Side chains at the interface of a minibinder and a bacterial SH3 protein

The target is an SH3 domain-containing protein from Bacteroidota.

Target sequence: MVTAKLLGHLIKTDTTSVLKYVCVTASVLNIRTAPKASSARAKERSSIEMGAVLRVYAEKDNWYKISHSMEHWVSGRFTQEVKRATVNTTVLNVRTGPGTHFPKTSSVLKDEEIFVHEESNDWCKIGLDDKWVSKSYLTF

Starting binder sequence: MLSPKQMEAIKARLTEIVEADVDTNPEDLVDKVMKEYEAPDNKEDARFLYKFVESVQKAKRAAERGDSSSSQ

In silico complex, binder last:
């Protein structure tokens, strides 16, 4: 008699079917129940705020399915594709610009998941704001 | 990509709608008006128009708050 434990493994597979990652660029982005603007808003969660990074599980007509299991669709019109990376050094400085001459404002730790929005030479922008890390310490 | 003339027409239409209902959803409004004008699906234009709608909403809300304050 094995029932409850098997359901956990279905949830785990959400990340293995990700087509790409996108960042929300609208202040408030609607979540809809189908890949069209006339569709009802999703009842489980009706919107997402700017800066959120979403896993994309399916794409249709410039709409992105953002849940593995639920019909949650967002317009790709108000998203920007980002690249997933992990930090491969113990502590990585986060700076206000793409270079060591820019001030450090925070840090990220080994194995932390980050998302690259923009690249400038050997530096990666890791948010919509001015947060930059050296590309040399990232594994893509 | 919208021409400058098309862009100005769309901005005027968006402003008209926001002035009638300041709490309209910006994503829905931009989608509706771009469809009305048969605009190509250009993300840069859509993002610009979304920010434009928000700026008109902000200005109208500020004017409504200032009118309330100045009437005292």
């Amino acid at each position: 008699m094995v029932t409850a434990k098997l359901l956990g493994h279905l949830i785990k597979t959400d990340t293995t079917s990700v087509l790409k990652y996108v960042c929300v660029t609208a202040s408030v982005l609607n979540i809809r129940t189908a890949p069209k603007a006339s569709s009802a808003r999703a009842k489980e969660r009706s919107s997402i705020e700017m800066g959120a990074v979403l896993r994309v599980y399916a794409e249709k007509d410039n709409w992105y399915k953002i849940s593995h299991s639920m019909e949650h669709w967002v317009s790709g019109r108000f998203t920007q594709e980002v690249k997933r990376a992990t930090v491969n050094t113990t502590v990585l400085n986060v700076r206000t610009g793409p270079g060591t001459h820019f001030p450090k404002t925070s840090s990220v730790l080994k194995d932390e998941e980050i998302f690259v929005h923009e690249e400038s030479n050997d530096w990666c922008k890791i948010g919509l704001d001015d947060k930059w890390v050296s590309k040399s310490y990232l594994t893509f | 990509m919208l021409s400058p003339k098309q862009m100005e027409a769309i901005k005027a239409r968006l402003t008209e709608i926001v002035e009638a209902d300041v709490d309209t959803n910006p994503e829905d409004l931009v989608d509706k008006v771009m469809k009305e004008y048969e605009a190509p699906d250009n993300k840069e234009d859509a993002r610009f128009l979304y920010k434009f709608v928000e700026s008109v909403q902000k200005a109208k809300r500020a004017a409504e708050r200032g009118d309330s304050s100045s009437s005292q």

All structures and outcomes here are computed rather than measured, with each effect judged by comparing predicted interfaces.

Q: What does the substitution D31L, in the binder's second helix, do to the starting design?

A: It is predicted to be harmful. D31 forms a salt bridge with target R77, which leucine cannot do, and the candidate has no reliably modelled binding position. This design may depend on that charge pair. The parent, meaning the best design so far, stays unchanged.

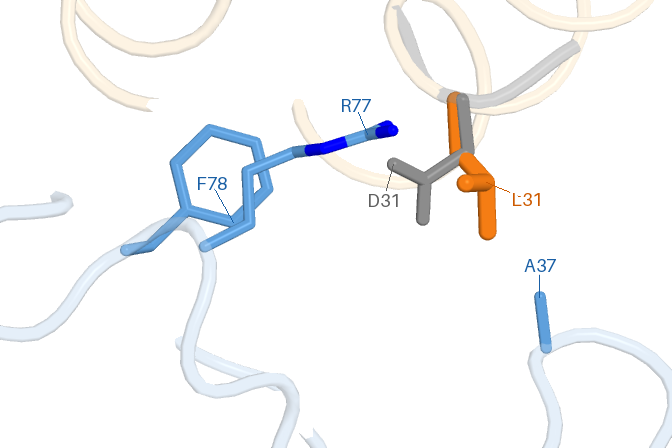
D31L overlaid on the parent's pose near target A37, R77 and F78, with the old side chain gray, the new one orange and target residues blue. Here and below, any dashes link polar atoms that lie close in one sampled model; the text goes by what most predictions agree on, which may be fewer bonds.

Q: How does E54V, in helix 3, compare with the parent?

A: It ranks lower. E54 hydrogen bonds to target S27, and with valine the binder's placement becomes uncertain. Valine has no polar group to offer and sits less readily in a helix, and either could contribute.

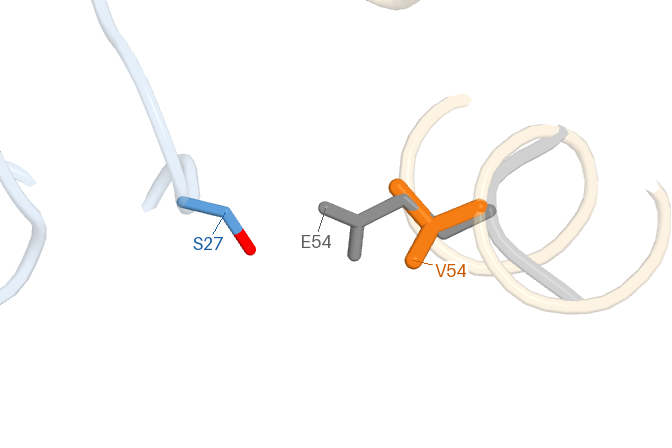
E54V overlaid on the parent's pose beside target S27.

Q: What follows from A46I, also in helix 3?

A: The candidate is expected to be a weaker binder. A46 rests against target R77 and F78, whereas the isoleucine version finds no dependable fit. A branched side chain may need more room than this spot allows.

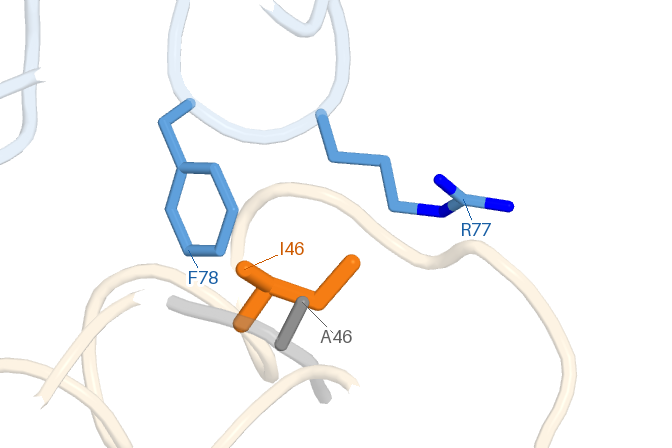
A46I with target R77 and F78.

Q: How does D41T/A46Y/Y50W, spanning helix 3 and the loop before it, fare?

A: It is computed to be unfavorable. In the parent, D41 hydrogen bonds to target N62 and pairs with target R77. Y50 lies against target A26 and F78 and hydrogen bonds to the backbone of target S27 and V28. The candidate gives up a charge and the tyrosine hydroxyl while adding bulk at position 46. Its complex is too uncertain to show which change matters.

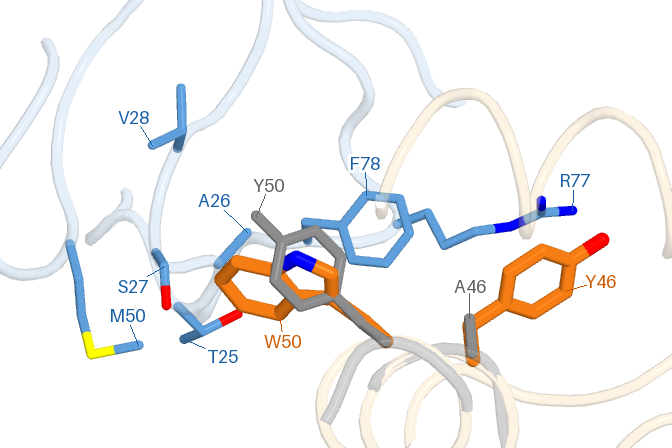
Y50W and A46Y overlaid on the parent's pose near target A26, S27, V28, R77 and F78.

Q: What is the effect of E27I/D28Q/R47Y, across helices 2 and 3?

A: The set is expected to reduce affinity. Binder E27 and D28 hydrogen bond to target N30, D28 forms a salt bridge with target R32, and R47 bonds to the backbone of target T79. No trustworthy arrangement emerges for the candidate. Removing the acids is a plausible cause, though no substitution is isolated.

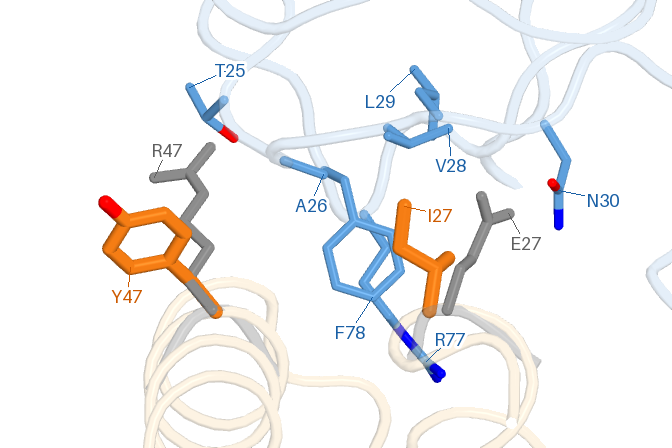
E27I and R47Y overlaid on the parent's pose near target T25, L29, N30 and F78.

Q: What about P40S, in the loop before helix 3?

A: This candidate ranks lower. P40 has no persistent contact with the target, yet serine leaves the docking in doubt. The contacts do not explain this, although proline's rigidity might help position neighboring binder D41.

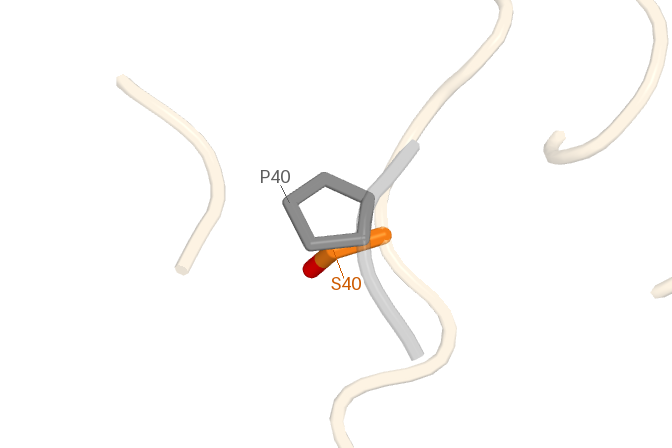
P40S overlaid on the parent's pose, with no target residue close enough to draw.

Q: What does D41E do in the same loop?

A: It is predicted to be harmless, with no clear gain, so the parent stays. Glutamate keeps the hydrogen bond to target N62 and the salt bridge with target R77, suggesting that either length of acid serves. Binder V30, M34 and K43 gain contacts with target F78, R77 and T79, respectively, without evident benefit.

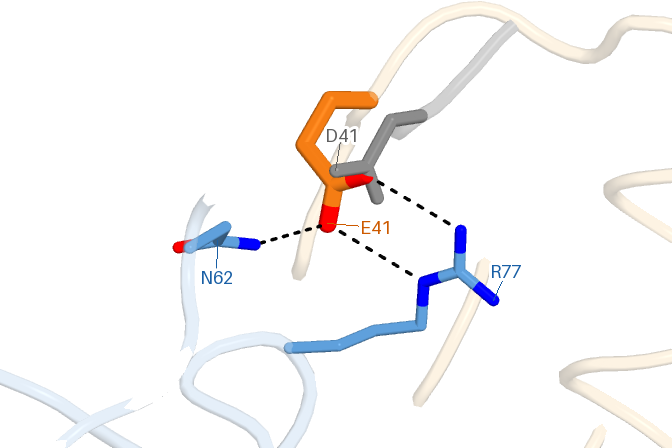
D41E with target N62 and R77.

Q: Where does D28L/K43R/E54Q, in helices 2 and 3, rank?

A: It ranks lower than the parent. Leucine cannot reproduce the polar links from D28 to target N30 and R32. The other substitutions alter K43, which bonds to the backbone of target G76 and leans on target R77, and E54, the partner of target S27. The candidate cannot be placed with confidence, and the cause remains unresolved.

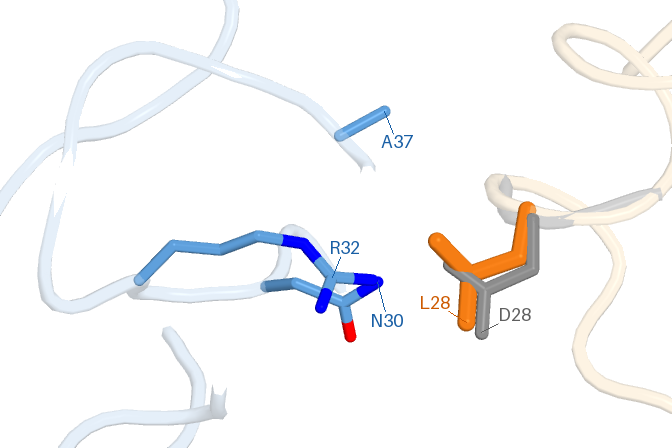
D28L overlaid on the parent's pose near target N30, R32 and A37.

Q: How does D31E, in helix 2, fare?

A: It ranks about level with the parent and is not kept. The longer acid retains the salt bridge with target R77 and also reaches target A37, a contact that seems to add little.

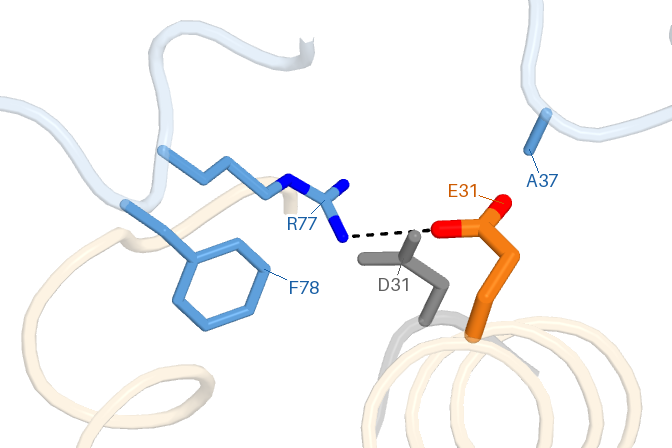
D31E with target A37, R77 and F78.

Q: What follows from R47L, in helix 3?

A: It is expected to enhance affinity greatly, and the candidate becomes the parent. The arginine's hydrogen bond to the backbone of target T79 gives way to leucine packing against target T25, while binder K43 takes up bonding to that backbone. The design thus appears to gain a nonpolar contact while keeping target T79 satisfied. Less positive charge near target R77 may also help.

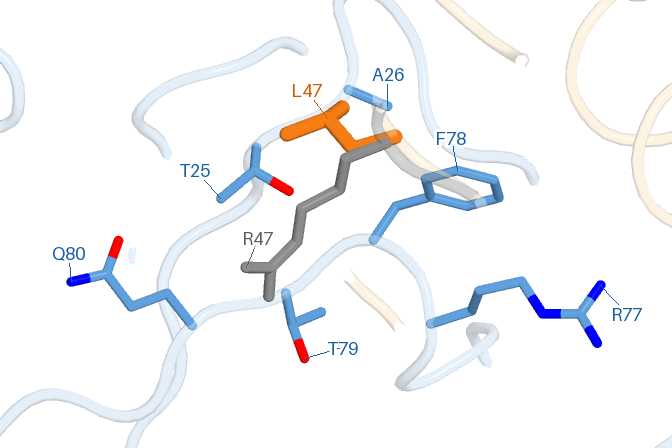
R47L with target T25, A26, R77, F78 and T79.

Q: What happens with K5E/N25D/K51R, in helix 1, the following loop and helix 3?

A: The set is predicted to be helpful, and all three substitutions carry forward. D25 keeps the asparagine's hydrogen bond to target N30 and adds a salt bridge with target R41. Where K51 has no lasting contact, R51 hydrogen bonds to target S27 and the backbone of target T25. Position 5 makes no steady contact in either form. Elsewhere, binder Y50 picks up a bond to the backbone of target S27, and binder D28 loses its bond to target N30. The added charge pair and arginine's longer reach are both plausible contributors, but their effects cannot be separated.

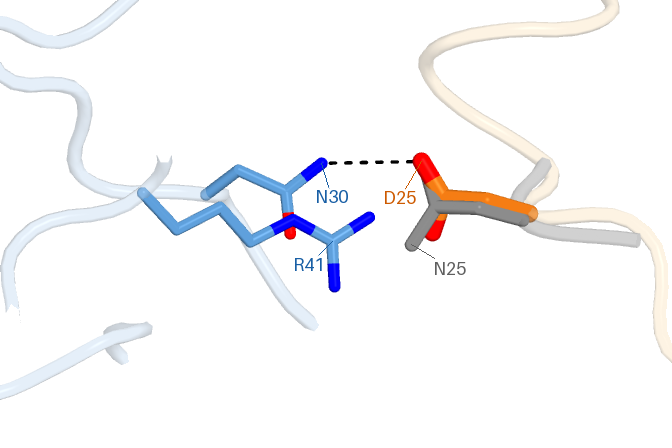
N25D with target N30 and R41.

Q: What does Y50Q, in helix 3, do?

A: It is computed to be strongly unfavorable. The tyrosine covers target A26, S27 and F78 while hydrogen bonding to the backbone of target S27 and V28. With glutamine, no convincing complex forms. Glutamine can make hydrogen bonds, so the ring's surface and reach are probably what it lacks.

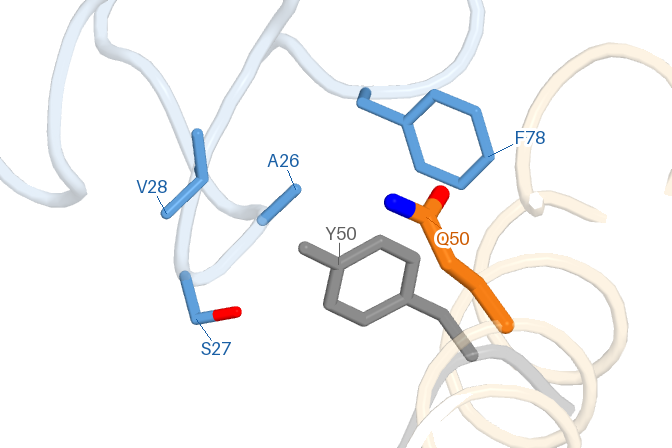
Y50Q with target A26, S27, V28 and F78.

Q: How does E27T, in helix 2, compare?

A: It ranks far lower. E27 hydrogen bonds to both the side chain and backbone of target N30 and lies against target F78. Threonine touches target L29 and F78 but loses those bonds, probably because it is too short. Binder K43 gains a bond to target T79, but its packing against target R77 disappears, as does that of binder A46 against target F78.

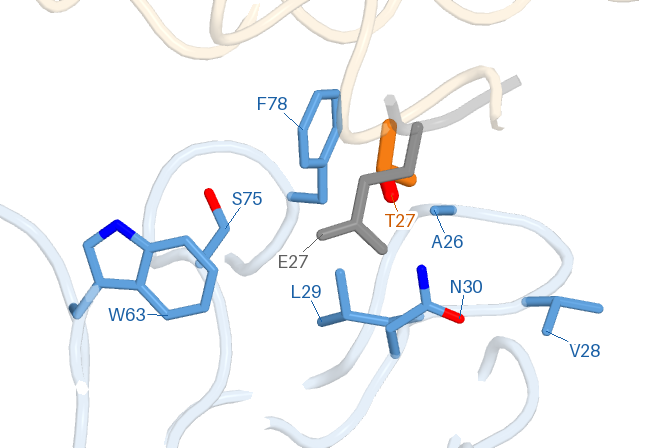
E27T with target L29, N30, W63 and F78.

Q: What does D31L, in helix 2, do to the current parent?

A: The candidate is expected to be a stronger binder and becomes the parent. Leucine trades the salt bridge with target R77 for nonpolar contact with target A37, W63 and F78. Binder E27 gains a salt bridge with target R32, while binder A46 loses touch with target R77. The same substitution is predicted to be harmful in the starting design. Perhaps the substitutions adopted since then hold the binder well enough to spare the charge pair and let leucine use the aromatic patch.

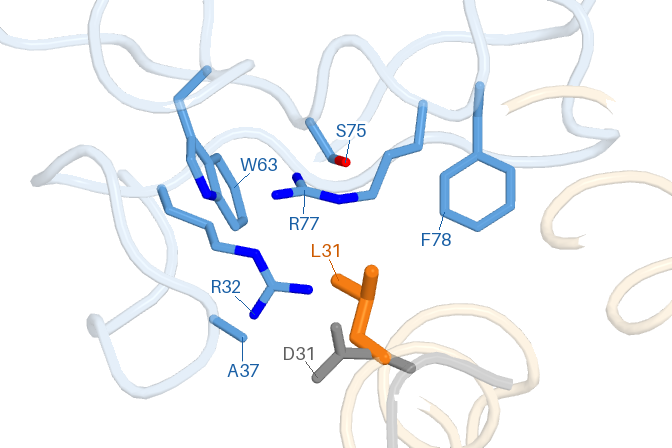
D31L with target R32, A37, W63, R77 and F78.

Q: What is the effect of K58R, farther along helix 3?

A: It is computed to be neutral and is not adopted. Neither residue engages the target consistently. Binder V30 loses its contact with target F78, apparently at little cost.

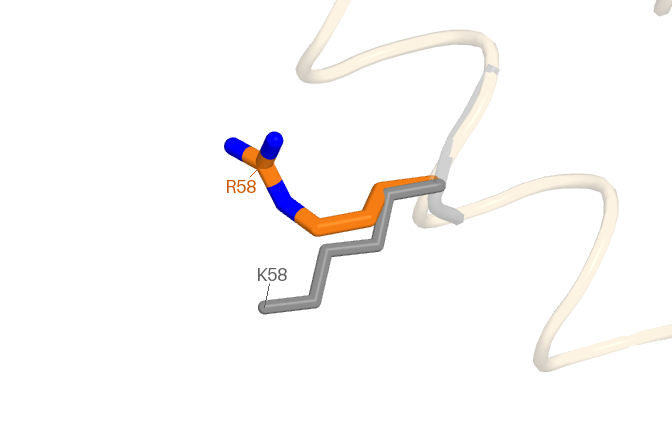
K58R, with no target residue close enough to draw.

Q: What about S69P, in the binder's tail?

A: It is predicted to be harmless but no improvement, so the parent stands. Neither serine nor proline holds a contact with the target, which fits the lack of effect.

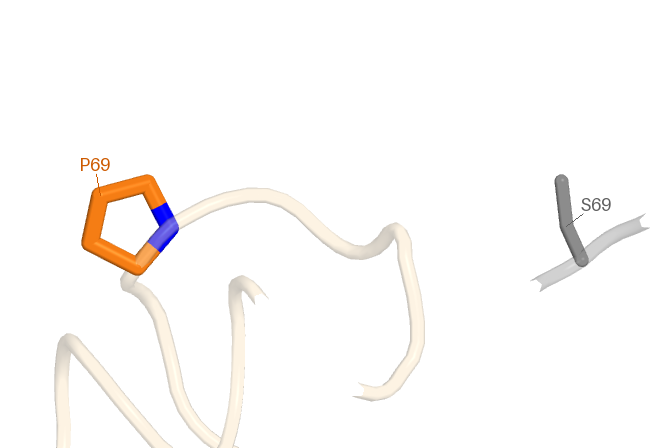
S69P with the parent overlaid on the candidate's pose and no target residue close enough to draw.

Q: How does D25N/D67E/S68P, in the loop before helix 2 and at the end of helix 3, fare?

A: It is expected to reduce affinity sharply. Asparagine removes the charge that pairs D25 with target R41, and the binder's placement becomes unreliable. Positions 67 and 68 have no stable target contacts in the parent, but proline could disturb the helix end, so the loss cannot be assigned to D25N alone.

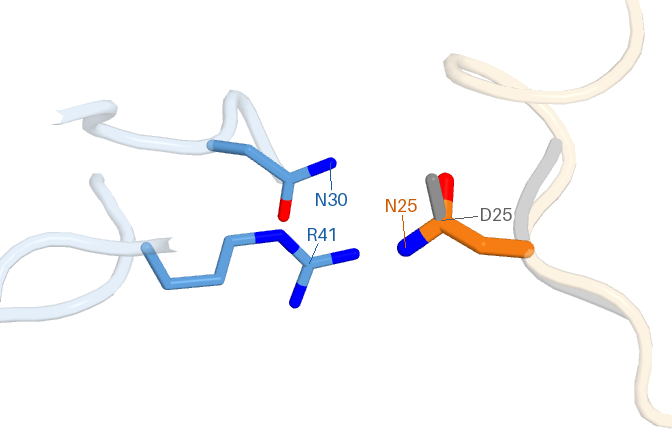
D25N overlaid on the parent's pose near target N30 and R41.

Q: What happens with E27N/K43E/Y50I, across helices 2 and 3?

A: The candidate is expected to be a much weaker binder. It replaces the glutamate that engages target N30 and R32, the lysine that bonds to the backbone of target G76 and T79, and the ring that meets target A26 and F78. No credible binding position is found. The result agrees with the single substitutions at 27 and 50, though the share of K43E is unknown.

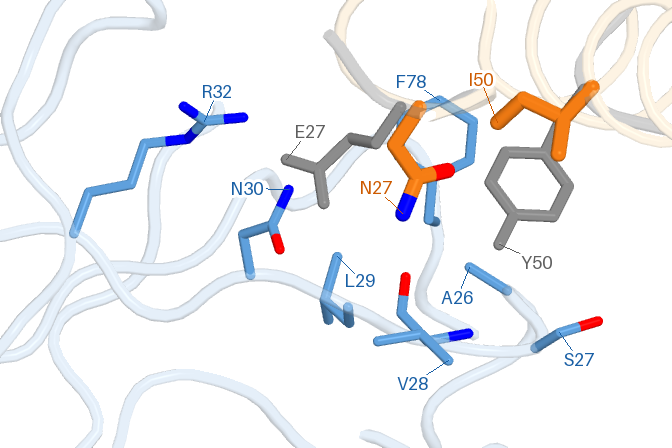
E27N and Y50I overlaid on the parent's pose near target A26, S27, V28, N30, R32 and F78.

Q: Where does D41Y/A46W/R51H, in helix 3 and the loop before it, rank?

A: It ranks far lower. Y41 still touches target R77 but loses the aspartate's salt bridge and its bond to target N62. W46 contacts target R77 as well as F78, while H51 only grazes target T25 and S27, where arginine forms hydrogen bonds. Binder K43 also loses its hold on target G76 and R77. Together, the rings seem a poor exchange for these polar links.

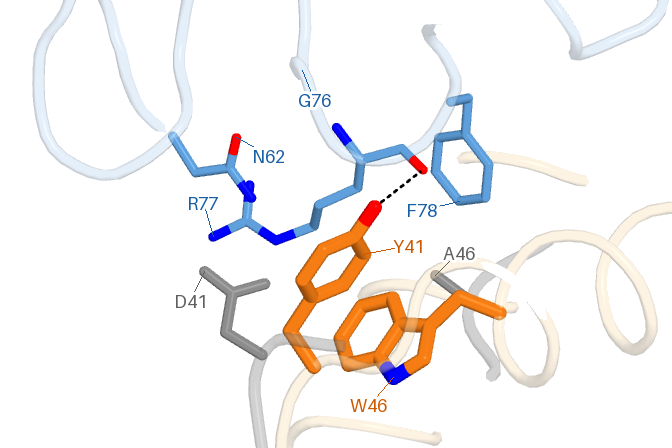
D41Y and A46W with target N62, G76, R77 and F78.

The best design overall carries K5E/N25D/D31L/R47L/K51R. It ranks far higher than the starting design, and its interface is predicted with confidence.

Final binder sequence: MLSPEQMEAIKARLTEIVEADVDTDPEDLVLKVMKEYEAPDNKEDALFLYRFVESVQKAKRAAERGDSSSSQ

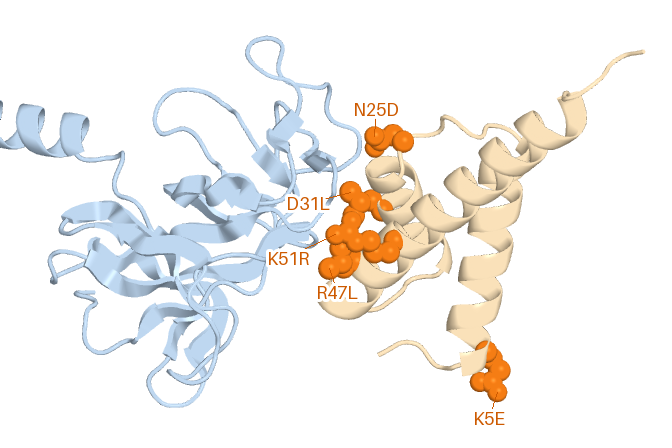
The final complex, with the target pale blue, the binder pale orange and the side chains that differ from the start as orange spheres.

The predictions favor a binder that surrounds target F78 with nonpolar surface from V30, L31, a small A46 and the ring of Y50, whose hydroxyl can also bond to the target backbone. Leucine at binder position 47, against target T25, gives the clearest gain from a single substitution. Leucine at 31 is favored only once the other adopted substitutions are present, while the starting design does better with an acid there.

Around this center, the predictions favor acids facing the target's arginines and asparagines: binder D25, E27 and D28 toward target N30, R32 and R41, and aspartate or glutamate at binder position 41 toward target N62 and R77. Long hydrogen bond donors, binder K43 and R51, reach the target backbone, and binder E54 supplies a polar partner for target S27. The predictions argue against shortening binder E27, removing the Y50 ring, enlarging A46, or introducing P40S or E54V, and, on the less direct evidence of combined substitutions, against removing the acids at 25, 28 and 41.